Interviewer: The target is an HPt domain-containing protein from Parabacteroides: MTDKYKCQLQEAGVNLDSALNRFMGNEMLYAKFLRNFVQDESFQKLEESLKAKEIHDAFMYAHTMKGIVANLGIQSLWDILTPMAEQLRNEDPENIPDQQEILKRRYNEICNIINENQL

The starting minibinder is: MTLSEELQEDLTADQAQAAEARRQLQDVRDDPGAPNAAKKEKKLENLIKLYQSAIDLQEVLLPIAKEAEAQ

Predicted starting complex, target first:
């Protein structure tokens, strides 16, 4: 991974030190899972579930995505997914539209960085 | 709790969820005349993909964490 790529991820709220520690410094393997994350439809399915007001499905997507982003060190997404998943678990969706707007913006930023650095 | 213990707990939970979703998917496919069968099938297929994404990552990280902690 180039220094530019690492800098862009850090500026977007990725905790690279934590993530690379989990990967024992294997940057190629970490980058592979970042690409898999962008190609995964999980975020789209979360949005579809929220729009359809399918609260249980939305919880399952948010909760599982929270685990994935935790292991990838994507702190900026984890910070939104954690309270979102808790609110969905409690069937209390009142704040979800605001959280979803922030989550979408941050998700698109992360995906753009990864797509620009597909090595 | 150690990183490998945390990863193992998450992996076990996600494997259980994936296994349950696969059982439900088989039930849906065995009763195609049931109400909303096609919608249920697609929903379960999507959930299985989600759990498998988490499992794949955990299965890669778990042996790495165990090796690091054994040092």

Designer: All structures and binding effects here are computed, not measured, and could be mistaken.

Interviewer: True or false: N to I at binder position 46 would outperform the starting design.

Designer: False, they are predicted to tie. Isoleucine rests against target K45, as asparagine does. Elsewhere, binder K49 gains a salt bridge to target E41, while binder S53 loses its hydrogen bond to target D40. The start remains the baseline.

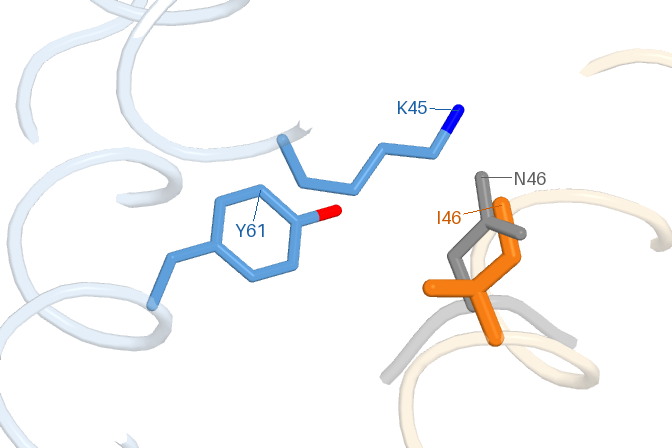
N to I at position 46 near target K45 and Y61, with the old side chain gray, the new orange and target residues blue. Each close-up shows one of several predicted models, with close polar atoms joined by dashes; the discussion ignores those that don't recur across predictions.

Interviewer: Quick check on A to Y at position 68: gain, loss, or wash?

Designer: A large predicted loss, so alanine stays. It sits against target M24, whereas the tyrosine variant cannot be placed reliably on the target. The ring may be too bulky for this end of helix 2.

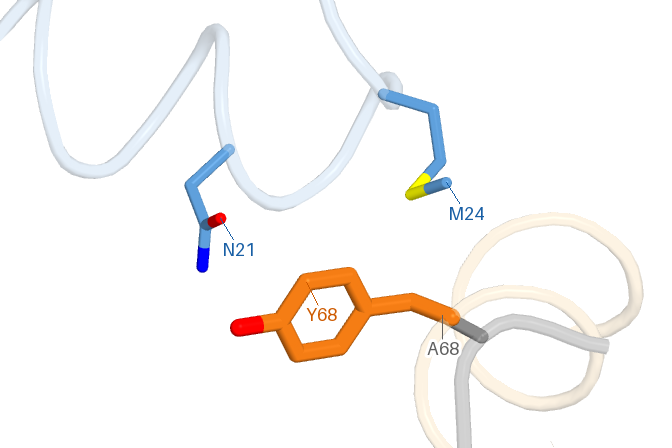
A to Y at position 68, overlaid on the earlier pose near target N21 and M24.

Interviewer: What does N to S at position 46 do to binding?

Designer: It strengthens predicted binding and becomes the baseline. Serine still touches target K45 and adds a hydrogen bond to it, though binder S53 loses its bond to target D40. The smaller side chain may help helix 2 settle.

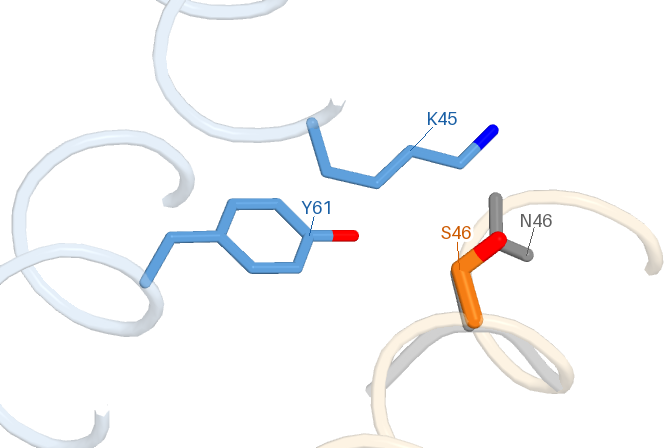
N to S at position 46, beside target K45 and Y61.

Interviewer: True or false: K to R at position 43 with L to A at position 50 would beat the baseline.

Designer: True, by a wide predicted margin, and both carry forward. Arginine keeps the salt bridge to target D57 and also packs against it. Leucine touches target S42, Y61 and T64, while alanine retains only Y61, and binder S53 regains target D40. Less bulk may seat the helix better, but neither substitution can take the credit alone.

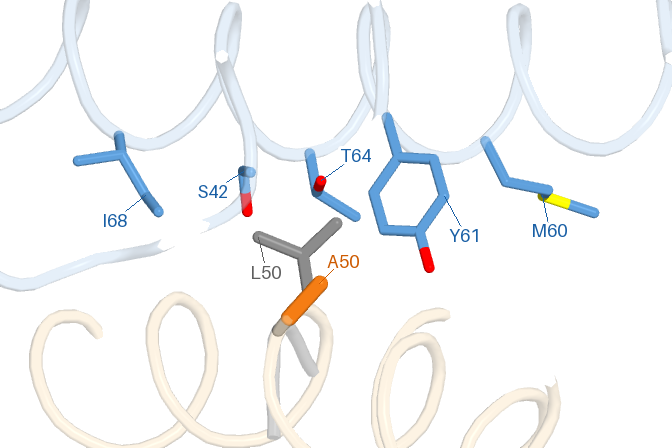
L to A at position 50, among target S42, M60, Y61, T64 and I68.

Interviewer: S to G at position 46 with I to L at position 64: gain, loss, or wash?

Designer: A predicted wash, so neither is kept. Glycine gives up target K45 and only grazes Y61. Leucine keeps isoleucine's contact with target M24 and reaches F23 too.

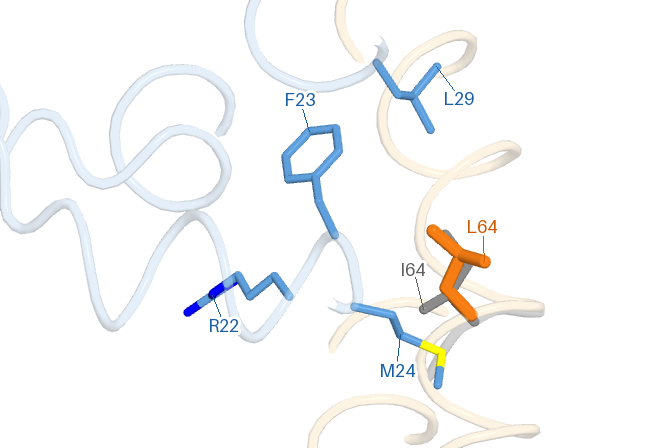
I to L at position 64, near target R22, F23, M24 and L29.

Interviewer: What does L to N at position 7 do?

Designer: It weakens predicted binding and is dropped. This helix 1 leucine only brushes target N71, and asparagine makes no lasting contact. That explains little, though asparagine's poor fit in helices may matter.

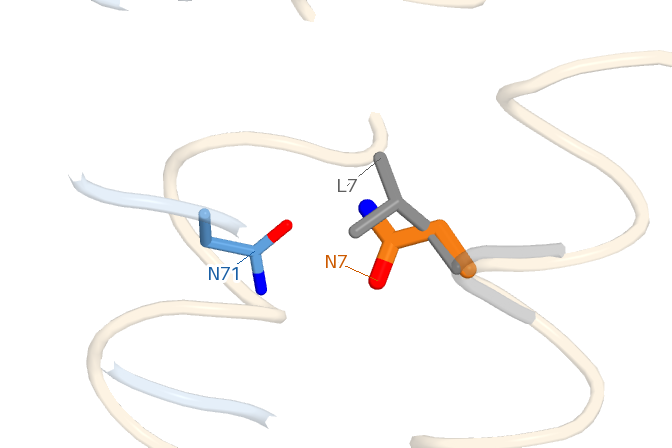
L to N at position 7, near target N71.

Interviewer: True or false: L to A at position 3 with L to M at position 57 would outperform the baseline.

Designer: False, it is predicted to do far worse, and both leucines stay. Position 3 loses target R22. Methionine at 57 keeps target F33, N71 and L72 but loses I68. Branched leucine may fit that largely hydrophobic patch better, although either substitution could be responsible.

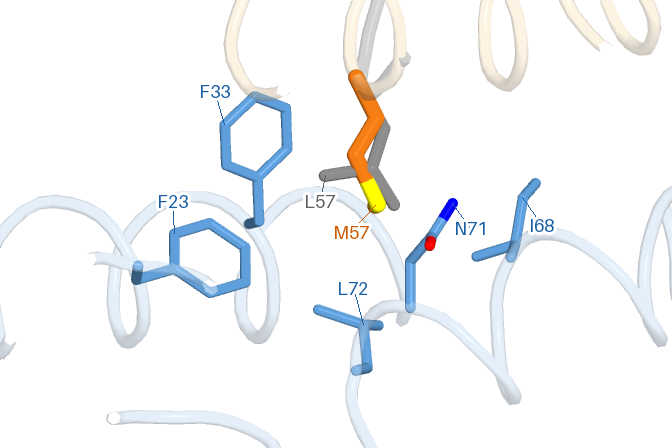
L to M at position 57, among target F23, F33, I68, N71 and L72.

Interviewer: Gain, loss, or wash for L to N at position 7 with D to V at position 56?

Designer: A large predicted loss, and the baseline stands. Valine packs against target F33, which aspartate only skims, but position 7 again loses touch and binder L3 leaves target R22. The pair fares worse than asparagine alone, suggesting that valine adds a cost despite its contact.

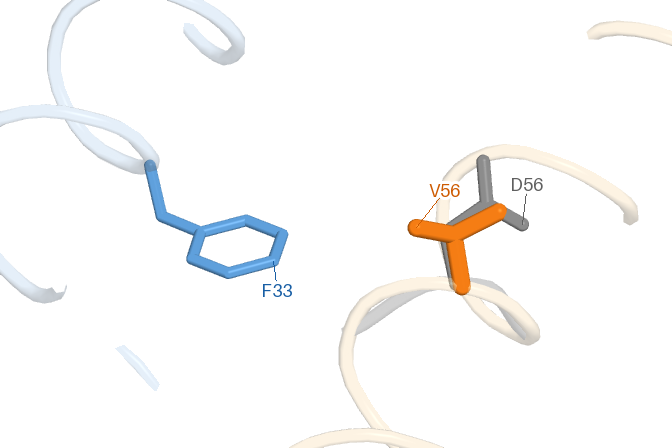
D to V at position 56, beside target F33.

Interviewer: What do A to L at position 21 and I to L at position 64 do together?

Designer: They strengthen predicted binding and form the new baseline. Position 21 in helix 1, previously without a steady contact, now grazes target M60, and L64 adds target F23 to M24. Binder D14 hydrogen bonds to target H63, while binder S46 leaves target K45 to bond with Y61. Since L64 appears in an earlier tie, L21 may contribute, but neither is tested alone.

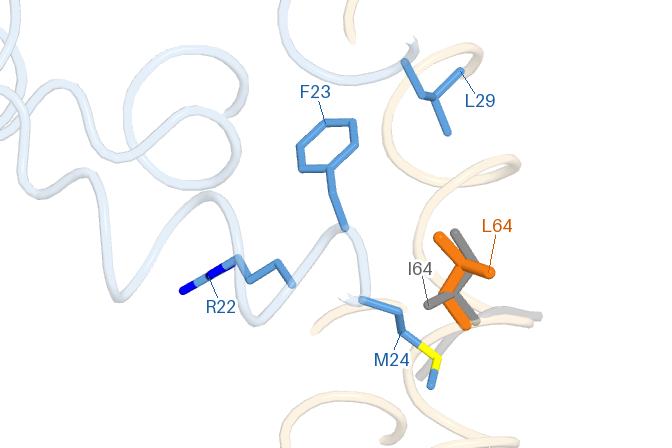
I to L at position 64, with target R22, F23, M24 and L29.

Interviewer: True or false: L to T at position 61 with L to W at position 64 would do better still.

Designer: False, it is expected to underperform, so neither carries forward. Threonine keeps target R22, F23 and N71, adding a hydrogen bond to N71. Tryptophan keeps target M24, trades F23 for N21 and R22, and bonds to the N21 backbone. Binder L3 also loses target R22. The new bonds may not repay the lost leucine packing.

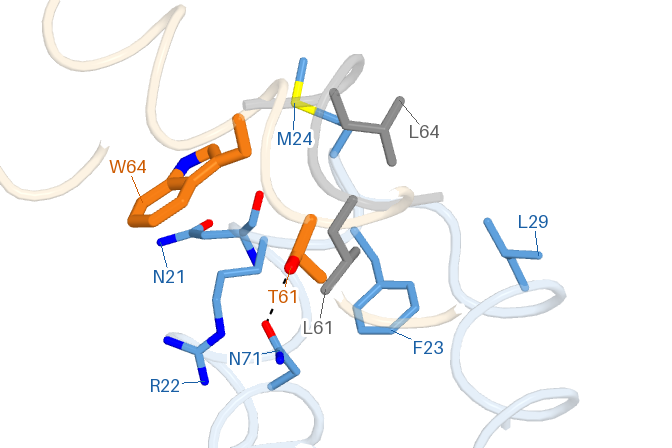
L to T at position 61 and L to W at position 64, near target N21, R22, F23, M24 and N71.

Interviewer: Quick check on Q to R at position 52 with Q to Y at position 58: gain, loss, or wash?

Designer: A wash in the predictions, leaving the baseline unchanged. Neither residue at 52 engages the target steadily. At 58, a faint touch on target N71 becomes packing on G67, but binder A50, L57 and L61 lose target T64, F23 and R22, respectively.

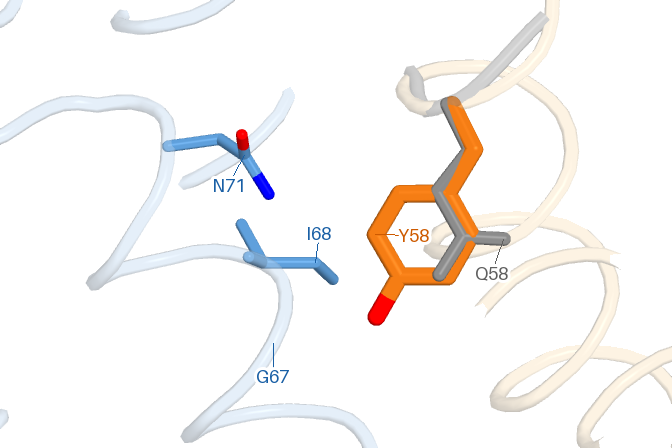
Q to Y at position 58, near target G67, I68 and N71.

Interviewer: What does S to G at position 46 do by itself?

Designer: Nothing notable; predicted binding holds steady, and serine stays. Its hydrogen bond to target Y61 disappears, while the backbone of binder L47 gains one. Small size may therefore matter more here than the hydroxyl.

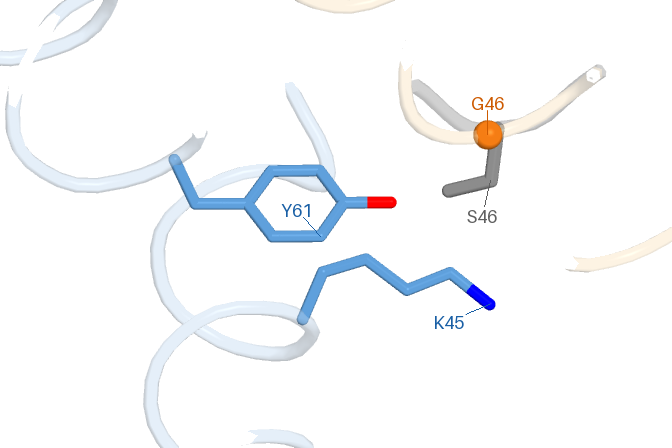
S to G at position 46, beside target K45 and Y61.

Interviewer: True or false: L to E at position 3 with Y to F at position 51 would beat the baseline.

Designer: False, the prediction is a tie, and neither is adopted. Glutamate lies against target R22 as leucine does. Phenylalanine preserves tyrosine's packing on target M60, H63 and T64, suggesting that the ring does the work.

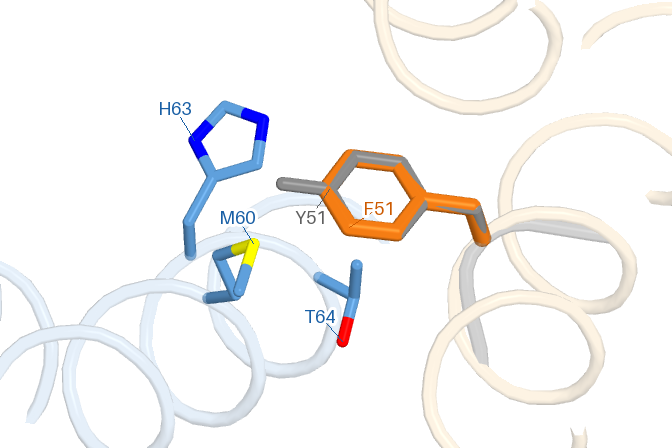
Y to F at position 51, against target M60, H63 and T64.

Interviewer: Q to E at position 17 with S to G at position 46: gain, loss, or wash?

Designer: A computed wash, so the baseline holds. Either residue at 17 just brushes target M60. Glycine bonds to target Y61 through the backbone, perhaps standing in for serine's bond.

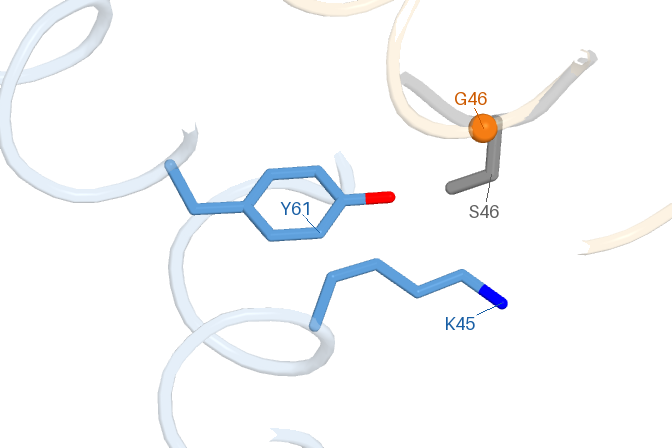
S to G at position 46, with target K45 and Y61.

Interviewer: What does Q to Y at position 58 do alone?

Designer: Predicted binding hardly moves, and glutamine stays. The ring again covers target G67, while binder L57 loses target F23 and binder L61 loses target R22. This step seems to exchange one patch of contact for another.

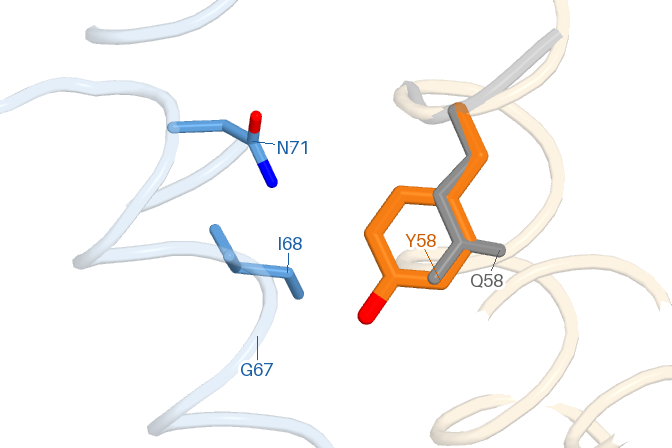
Q to Y at position 58, beside target G67, I68 and N71.

Interviewer: True or false: A to V at position 68 would outperform the baseline.

Designer: False, they are expected to tie, and alanine remains. Both rest on target M24, so the site appears to accept a little extra bulk, though not a tyrosine.

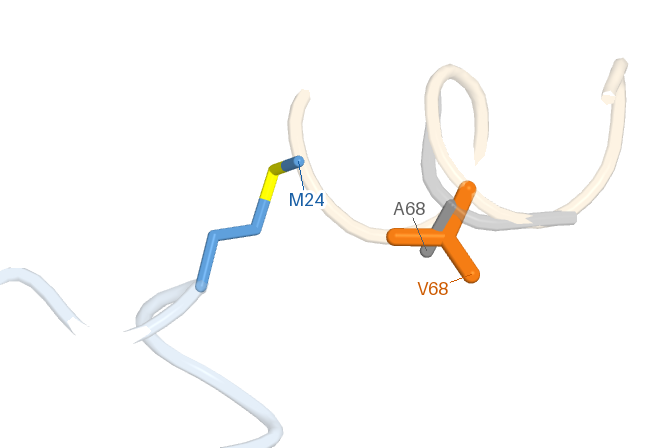
A to V at position 68, against target M24.

Interviewer: Which design comes out best overall?

Designer: It carries A to L at position 21, K to R at position 43, N to S at position 46, L to A at position 50 and I to L at position 64. It is predicted to bind far better than the start, with a confidently modelled interface: MTLSEELQEDLTADQAQAAELRRQLQDVRDDPGAPNAAKKEKRLESLIKAYQSAIDLQEVLLPLAKEAEAQ

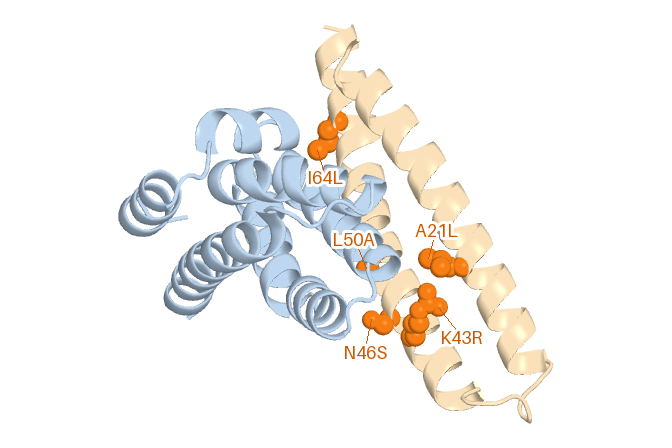
The final complex, with the target pale blue, the binder pale orange and side chains that differ from the start as orange spheres.

Interviewer: What does this target want from a binder?

Designer: The predictions favor a hydrophobic face on helix 2. Leucines at 57, 61 and 64 surround target F23, with L57 also reaching target F33, I68 and L72. An aromatic ring at 51 covers target M60, H63 and T64. Small residues suit 46 and 68, and alanine at 50 does well together with arginine at 43, which pairs with target D57. Binder D14 and S53 add hydrogen bonds to target H63 and D40.

They disfavor tyrosine at 68 and asparagine at 7, especially alongside valine at 56. Alanine at 3 with methionine at 57 also fares poorly, as does threonine at 61 with tryptophan at 64. Extra contacts bring no predicted gain in the steps that disturb this leucine packing.